Designing a minibinder against a bacterial DUF86 protein

The target is a bacterial DUF86 domain-containing protein, or possibly one domain of it.

Target sequence: MPIKKQVVQEKLVKIRNMMDRIENMDFTEEEFGEDLDIQDLLVFRLEQATEAAIDIATHIISAKKLPRPENLKGLFEVLGEGKILTGETAEAMIKAVGFRNIAVHEYDDVKFDIKRVYGDYKDDVRDLKRFCAEVVEILEKE

Starting binder, 63 residues: MEEEKKILEEILYDLEDAKFDLAMSQVAYQRANSEGDEEVNEIFSEMRKALRKLIEKVKEMLQ

Predicted starting complex, target first:
């Protein structure tokens, strides 16, 4: 079954919208550290973008009849090993899944490091943008 | 040396951002135009390929 281009495009738009919303947030490091609402909003937007990326990866794997992974990180491992995504992007998306799993299940846990979120989020946005650009290449080859 | 590397990193960041914007512009075009005209889509594709090659060259300069 071929990739349903329109379904993937809708998810790409959602990722772009979340990235745009993150980039339009205006806060200093101090404001981020002191404002729980800003923290929650940034984490939520990153999680929503990662969920959309997971949906895209799941669709591509199903459409191409690739091996079924045991977990969400496996989606991007399969796509990287199959050279459907570059190794750099696959590794970045595996990291994004790790963050999403922690954010969904352990956000209130003492182990959740909000300072690391502040330090990493600009790179996370860049990685998600690179993923989107690679997905557009995949769609064109179909 | 350090200033040159910093400038190249800024260029790389801008080029990757441009590649993303170009990709998403093509998506928007296709959604608005029933997947769009083949010639226009090929122009988008050629531009994305050129950006990819330039990004690769800039990355080589950073090594």
């Amino acid at each position: 079954m071929p990739i349903k281009k329109q379904v993937v495009q809708e998810k790409l738009v959602k990722i772009r919208n979340m990235m745009d919303r993150i980039e339009n947030m205006d806060f200093t490091e101090e404001e981020f550290g002191e404002d729980l609402d800003i923290q929650d909003l940034l984490v939520f937007r990153l999680e929503q973008a990662t969920e959309a990326a997971i949906d895209i990866a799941t669709h591509i794997i199903s459409a191409k009849k690739l091996p079924r992974p045991e977990n969400l990180k496996g989606l991007f491992e399969v796509l990287g090993e199959g050279k459907i995504l570059t190794g750099e992007t696959a590794e970045a998306m595996i990291k994004a899944v790790g963050f999403r799993n922690i954010a969904v299940h352990e956000y209130d846990d003492v182990k959740f490091d909000i300072k690391r979120v502040y330090g990493d989020y600009k790179d996370d946005v860049r990685d998600l943008k690179r993923f989107c650009a690679e997905v557009v290449e995949i769609l064109e080859k179909e | 040396m350090e200033e040159e590397k910093k400038i190249l990193e800024e260029i790389l960041y801008d080029l990757e951002d441009a590649k993303f914007d170009l990709a998403m512009s093509q998506v928007a075009y296709q959604r608005a135009n029933s997947e769009g005209d083949e010639e226009v889509n090929e122009i988008f594709s050629e531009m994305r390929k050129a950006l990819r090659k330039l990004i690769e060259k800039v990355k080589e300069m950073l090594q």

The site lies on the target's helices. Its nonpolar residues include Leu12, Val13, Met19, Cys132, Ala133 and Val136. They are accompanied by polar Gln9, basic Lys5, Arg16, Arg126 and Lys129, and acidic Glu23, Glu88, Glu137 and Glu140. The binder meets this surface with two helices and their connecting loop.

All structures and binding outcomes here come from computation, not measurement. Each candidate is built on and compared with the baseline, the best design so far.

1. The first candidate carries Y13F and R48E. In the starting binder, Tyr13 on the first helix rests on target Arg126, while Arg48 on the second touches target Val136 and forms salt bridges with Glu137 and Glu140. Predicted affinity is essentially unchanged, so the baseline stands. Phe13 keeps the contact without a hydroxyl. Glu48 faces the like charge of target Glu137, but new links from binder Lys19 to that glutamate and from binder Gln26 to target Glu140 may compensate.

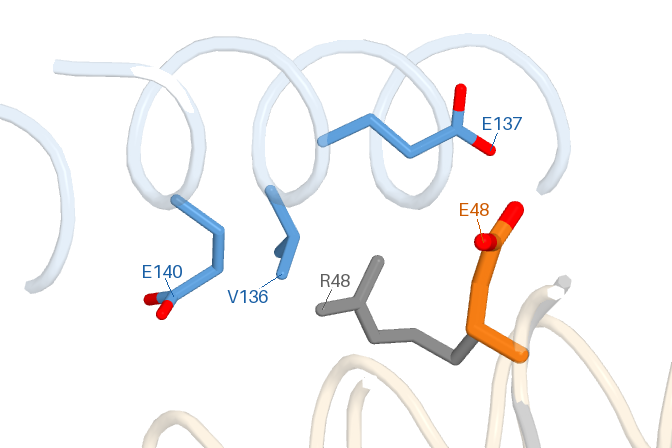
R48E beside target Val136, Glu137 and Glu140, with the old side chain gray, the new one orange and target residues blue. Here and below, any dashes link polar atoms that lie close in one sampled model; the text counts only contacts that most of the models share.

2. E16A, D17E, A23G and E35V come together. Binder Glu16, Asp17 and loop residue Glu35 pair with target Arg130, Lys129 and Lys5 respectively, and Ala23 sits against target Ala133 and Val136. Predicted affinity decreases. Glu17 keeps its salt bridge, but Ala16 and Val35 make no lasting contact and Gly23 only grazes target Val136. Lost charge pairs, thinner packing and glycine's poor helix propensity could all contribute.

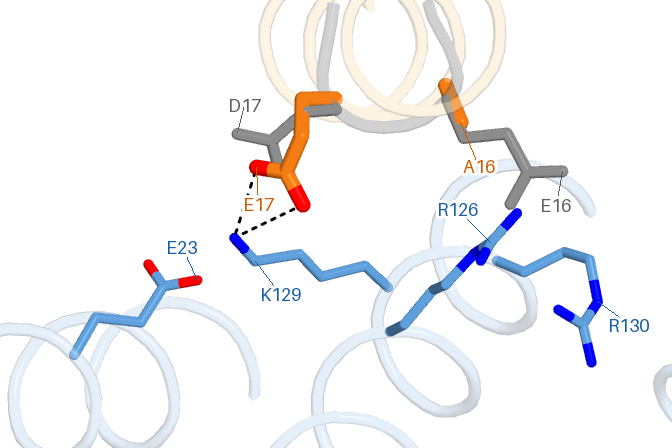
D17E and E16A with target Glu23, Arg126, Lys129 and Arg130.

3. R31P replaces an arginine lying on target Gln9 and Val13, and S45T a serine hydrogen-bonded to target Glu140. The pair is predicted to destabilize the complex greatly. Thr45 keeps the hydrogen bond, whereas Pro31 loses touch with the target, and salt bridges to target Lys5 and Glu137 disappear. Proline lacks the backbone hydrogen a helix needs, so it probably distorts the end of the first helix.

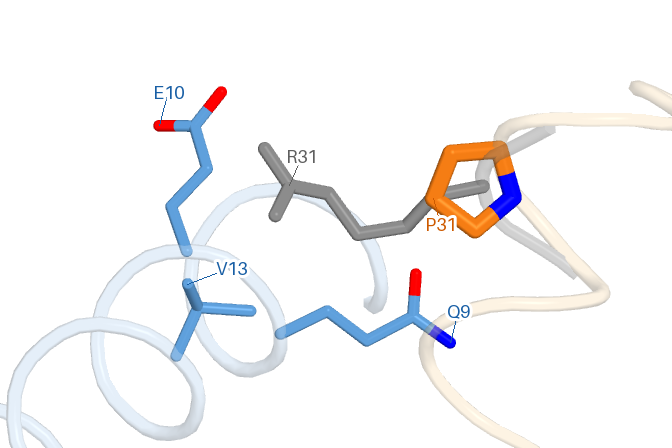
R31P with target Gln9, Glu10 and Val13.

4. F20D and Q26Y both alter the first helix. Phe20 nestles among target Arg16, Lys129 and Cys132, while Gln26 only brushes target Val136 and Glu140. Predicted affinity decreases sharply, and the binder cannot be placed reliably. Aspartate might seem to suit such basic neighbors, but their long hydrocarbon stems probably favor a broad nonpolar ring. The tyrosine's share is unknown.

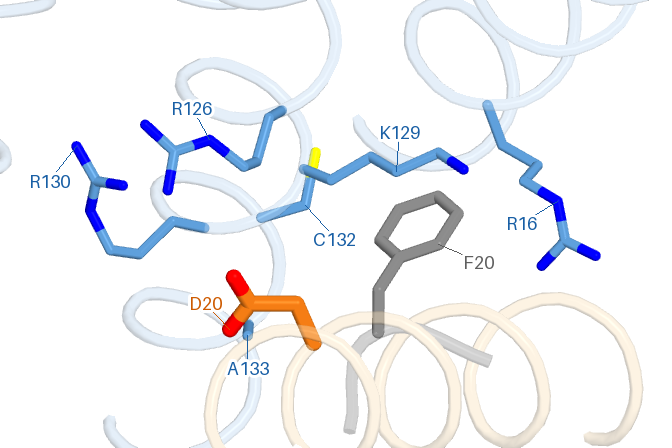
F20D among target residues including Arg16, Lys129 and Cys132.

5. Q26R changes that same lightly engaged glutamine, and Q30N shortens one that hydrogen-bonds to target Gln9. Together they are predicted to destabilize the complex. Arg26 gains a salt bridge to target Glu140, but Asn30 hardly reaches Gln9, and binder Arg48 leaves target Val136. The new charge pair apparently does not repay these losses.

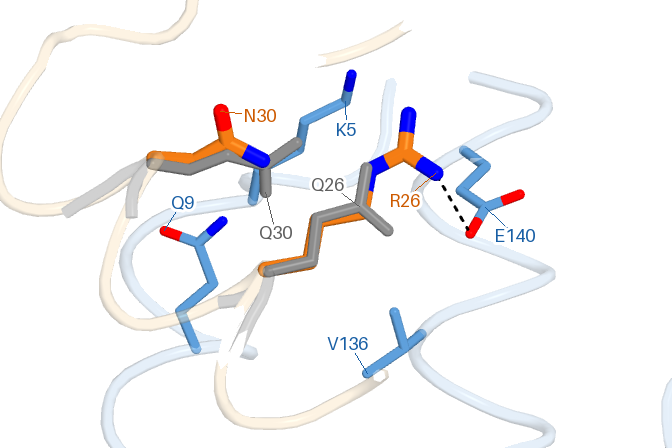
Q26R and Q30N with target Lys5, Gln9, Val136 and Glu140.

6. K19E and A28D make the first helix more acidic. Lys19 leans on target Ala133, and Ala28 has no regular partner. Predicted affinity increases, and both changes enter the baseline. Glu19 still touches Ala133, Asp28 forms a salt bridge with target Arg16, and binder Glu16 now pairs with target Arg126. Better matching of the site's basic residues is the likely reason, though neither change is tested alone.

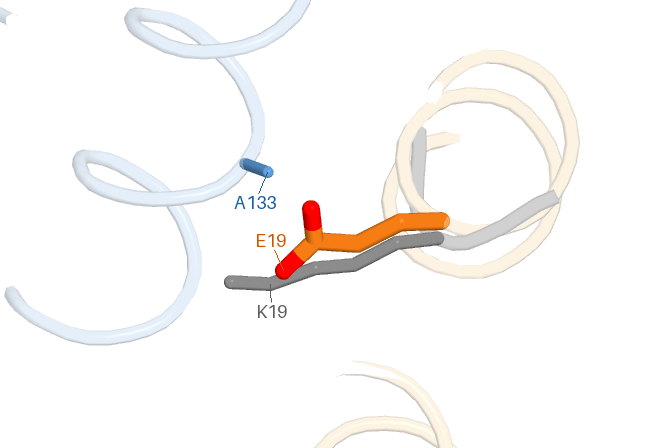
K19E next to target Ala133.

7. D17E is now paired with R52M. Asp17 bridges to target Lys129 near the like-charged Glu23, and Arg52, on the second helix, skims target Ala133, Glu134 and Glu137. The result is a large decrease in predicted affinity. No dependable bound arrangement emerges, and the contacts do not explain why such modest changes cost so much.

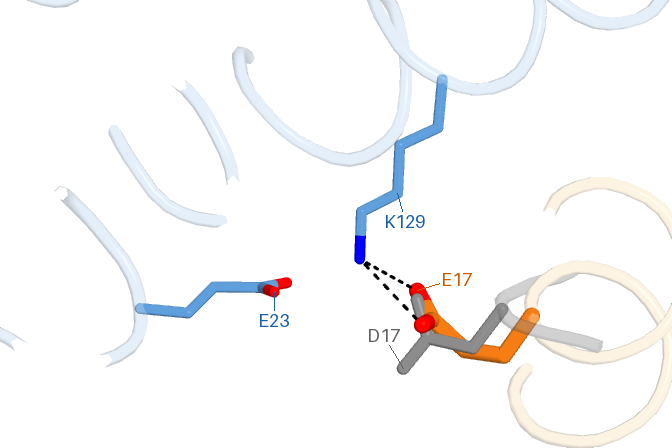
D17E with target Glu23 and Lys129.

8. D17E returns with R31M, D37S and S45R. Asp17 pairs with target Lys129, Arg31 lies on target Gln9 and Val13, Asp37 in the loop has no lasting contact, and Ser45 hydrogen-bonds to target Glu140. This set is predicted to stabilize the complex, and all four changes are carried forward. Glu17 adds packing to its salt bridge, Met31 stays on Gln9, and Ser37 remains free. Arg45 takes over the Glu140 salt bridge from binder Arg48, while binder Gln26 and Gln30 gain hydrogen bonds to the same glutamate. This polar network plausibly helps, but the credit belongs to the set.

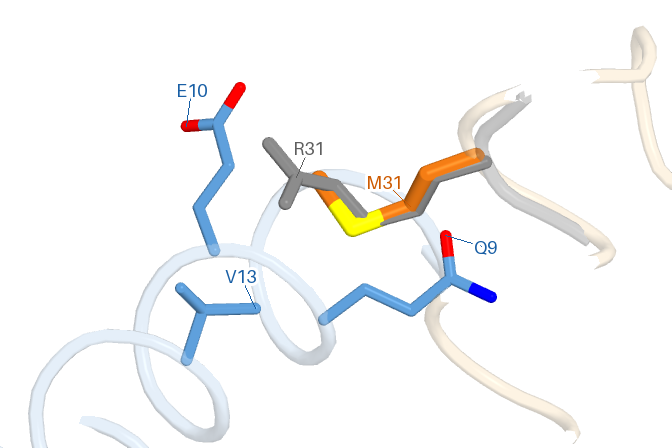
R31M with target Gln9, Glu10 and Val13.

9. This candidate combines L12E, E17W, F20Q and R48V. Binder Leu12 grazes target Arg126, and Glu17 and Arg48 pair with target Lys129 and Glu137 respectively. Phe20 now contacts target Met19 as well as Arg16, Lys129 and Cys132. Predicted affinity decreases steeply, leaving no trustworthy model of the complex. Removing the aromatic ring along with the charged partners probably strips away too much of the interface.

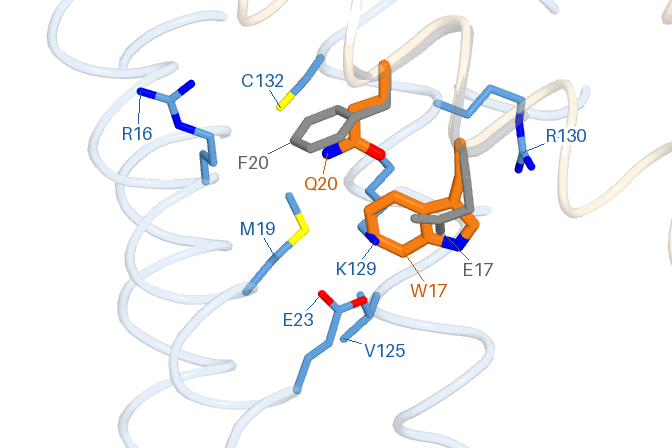
F20Q and E17W laid onto the baseline's pose, near target Arg16, Met19, Glu23, Lys129 and Cys132.

10. A23E replaces the alanine against target Ala133 and Val136, and Q30E the glutamine now hydrogen-bonded to target Lys5, Gln9 and Glu140. The changes are predicted to destabilize the complex severely, and the binder's position becomes uncertain. At binder position 23, glutamate would probably push a charge into a tight nonpolar spot. At position 30, it would lose the amide's hydrogen-bond donor and could repel target Glu140.

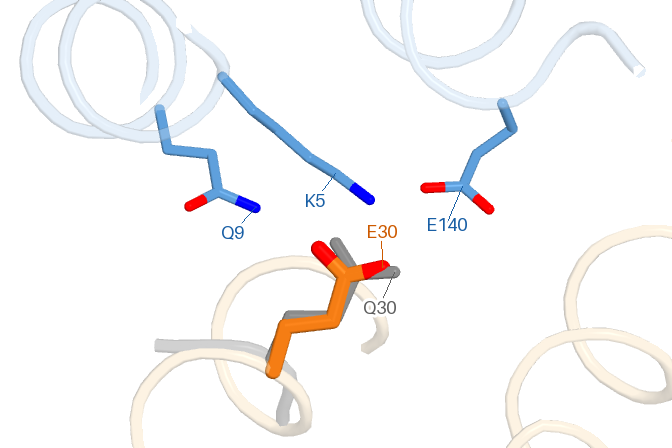
Q30E laid onto the baseline's pose, with target Lys5, Gln9 and Glu140.

11. F20H, M31E, E35Y and R52K span both helices and the loop. Phe20 occupies its niche by target Cys132, Met31 touches target Gln9, and Glu35 and Arg52 pair with target Lys5 and Glu137 respectively. Predicted affinity decreases greatly, and no new contacts can be assigned with confidence. The smaller, more polar histidine is a reasonable suspect given the earlier replacements of Phe20, although the other changes may also matter.

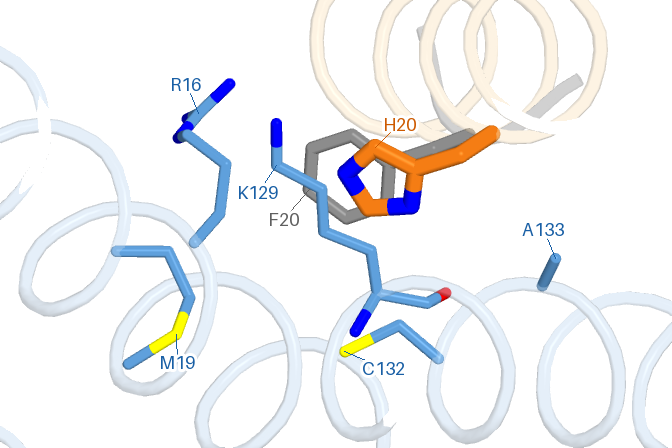
F20H with target Arg16, Met19, Lys129, Cys132 and Ala133.

12. Next come M24F and Q26R. Met24 fits against target Leu12, Val13 and Arg16, and Gln26 hydrogen-bonds to target Glu140. The pair is predicted to destabilize the complex strongly. Phe24 exchanges target Val13 for Cys132, and Arg26 bridges to Glu140. Binder Gln30 loses its bonds to target Lys5 and Glu140, and the loop's salt bridge also goes. The rigid ring may shift the helix, or Arg26, common to this candidate and candidate 5, may disturb the polar network.

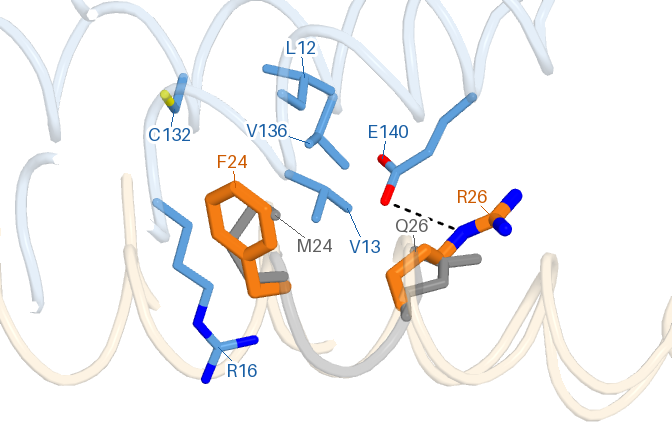
M24F and Q26R with target Leu12, Val13, Arg16, Cys132, Val136 and Glu140.

13. Y13R, E19L, D21N and Q26S all lie on the first helix. Tyr13, Glu19 and Gln26 contact target Arg126, Ala133 and Glu140 respectively, while Asp21 has no stable partner. Predicted affinity stays about level, and the baseline is kept. Arg13 lies against Arg126 despite their shared charge, Leu19 stays on Ala133, and Ser26 gives up the hydrogen bond. These positions appear tolerant, unless gains and losses are canceling.

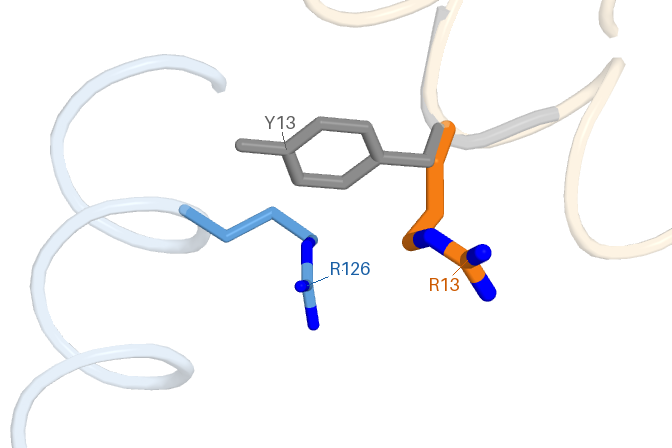
Y13R next to target Arg126.

14. L12F alters a binder leucine at the fringe of target Arg126, and E35Q neutralizes the loop's partner for target Lys5. There is no appreciable change in predicted affinity, so neither is adopted. Phe12 makes no persistent contact, and Gln35 hydrogen-bonds to target Gln9, which may offset the lost salt bridge.

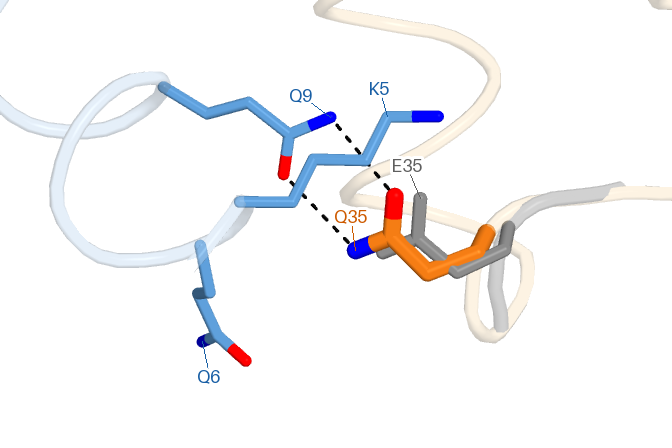
E35Q with target Lys5, Gln6 and Gln9.

15. V27S and R52Y replace a valine resting on target Gln9 and an arginine paired with target Glu137. Predicted affinity decreases markedly. Ser27 only skims target Gln9, Leu12 and Val136, Tyr52 finds no steady partner, and binder Met24 slips off target Val13. A small polar serine probably fills this partly nonpolar space poorly, though the tyrosine may share responsibility.

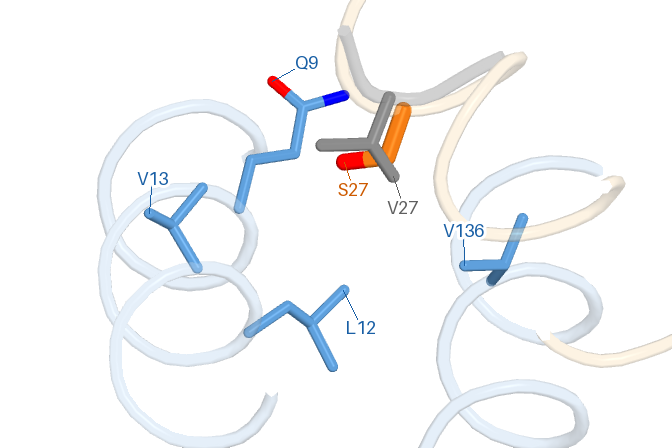
V27S with target Gln9, Leu12, Val13 and Val136.

16. V27W enlarges the same valine on target Gln9, while Q30T shortens the glutamine bonded to target Lys5, Gln9 and Glu140. This combination is predicted to destabilize the complex substantially. Trp27 spreads over target Lys5, Val8, Gln9, Leu12, Val136 and Leu139, but Thr30 merely touches Lys5. Binder Glu19, Phe20 and Met24 lose contact with target Ala133, Arg16 and Leu12 respectively. The bulky ring may wedge the helix away, gaining local contacts at its neighbors' expense, and the missing glutamine bonds may add to the cost.

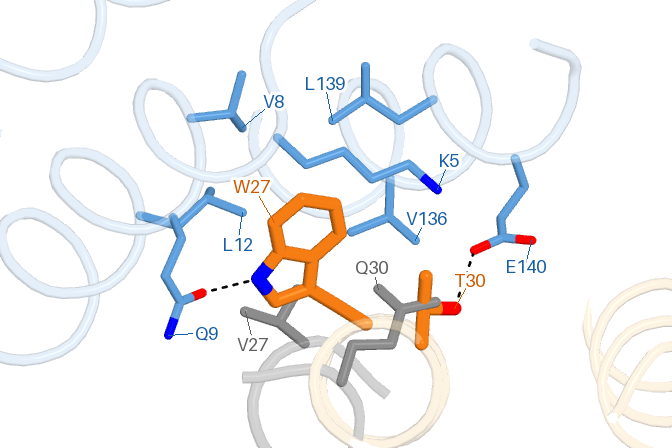
V27W and Q30T with target Lys5, Val8, Gln9, Leu12, Val136, Leu139 and Glu140.

17. E17I and F20L put aliphatic side chains in place of the glutamate paired with target Lys129 and the ring among target Arg16, Met19, Lys129 and Cys132. A large decrease in predicted affinity follows. Ile17 scarcely reaches Lys129, Leu20 retains only that lysine, and binder Glu19 and Ala23 come off target Ala133. Hydrophobicity alone seems insufficient at position 20, although the lost salt bridge complicates that reading.

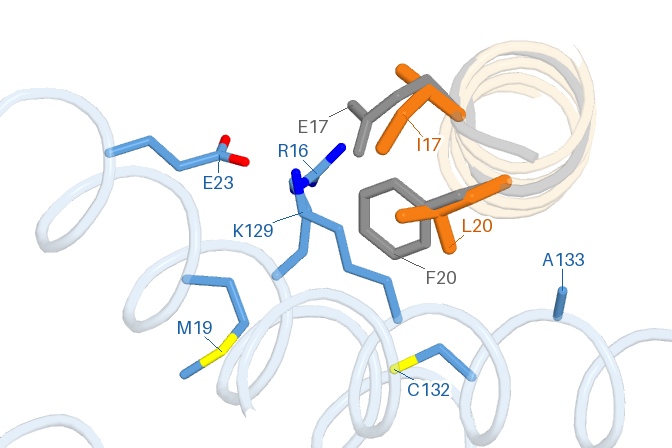
F20L and E17I with target Arg16, Met19, Glu23, Lys129, Cys132 and Ala133.

18. E35Q and R52I remove the charges that pair with target Lys5 and Glu137. Predicted affinity holds roughly steady, and the baseline remains. Gln35 again bonds to target Gln9, and Ile52 stays against Glu137. The salt bridge from position 52 thus looks dispensable, perhaps because binder Arg48 also pairs with that glutamate.

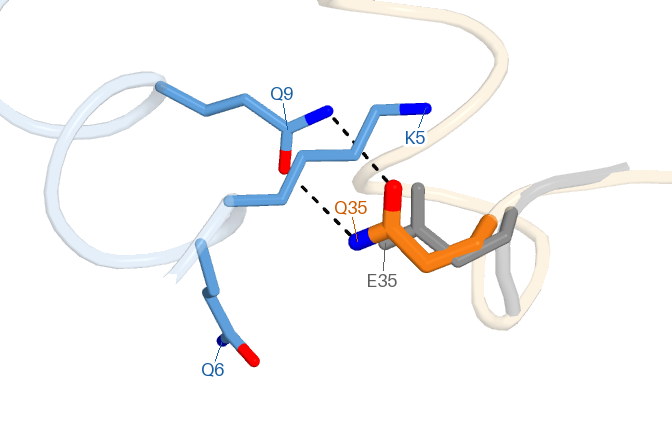
E35Q beside target Lys5, Gln6 and Gln9.

The best design overall is candidate 8, which differs from the start by D17E, K19E, A28D, R31M, D37S and S45R. Its predicted affinity exceeds the starting binder's, and its interface is modelled with confidence.

Final sequence: MEEEKKILEEILYDLEEAEFDLAMSQVDYQMANSEGSEEVNEIFREMRKALRKLIEKVKEMLQ

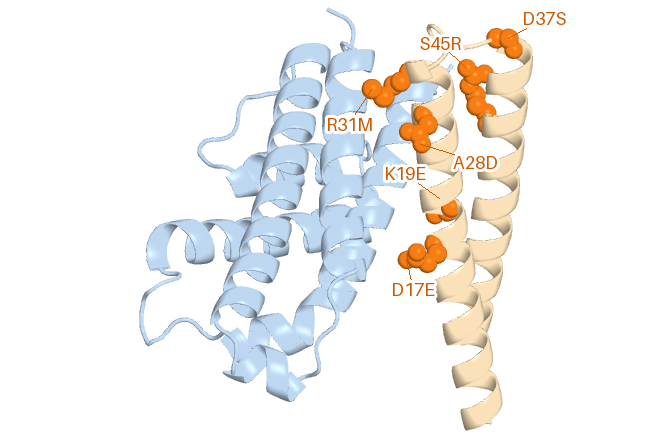
The final complex, with the target pale blue, the binder pale orange and side chains that differ from the start as orange spheres.

Because every candidate combines changes, the preferences of single positions are inferences. The predictions favor a closely fitted nonpolar stripe on the binder's first helix: aromatic Phe20 by target Met19 and Cys132, small Ala23 against target Ala133 and Val136, flexible Met24 over target Leu12 and Val13, and compact Val27 at target Gln9.

Around this stripe, they favor complementary charges. Acidic binder residues at 16, 17 and 28 meet target Arg126, Lys129 and Arg16, while basic ones at 45, 48 and 59 meet target Glu140, Glu137 and Glu88. Binder Gln30 supplies a long neutral amide that can both donate and accept hydrogen bonds. Binder positions 12, 13, 19 and 21 allow some variety, as do serine at 26, glutamine at 35 and isoleucine at 52.

The predictions disfavor binders that replace Phe20 or Gln30, alter the size or polarity of the stripe, or carry arginine at 26 or proline at 31. In these models, an added contact is worth little if the rest of the helix loses its fit.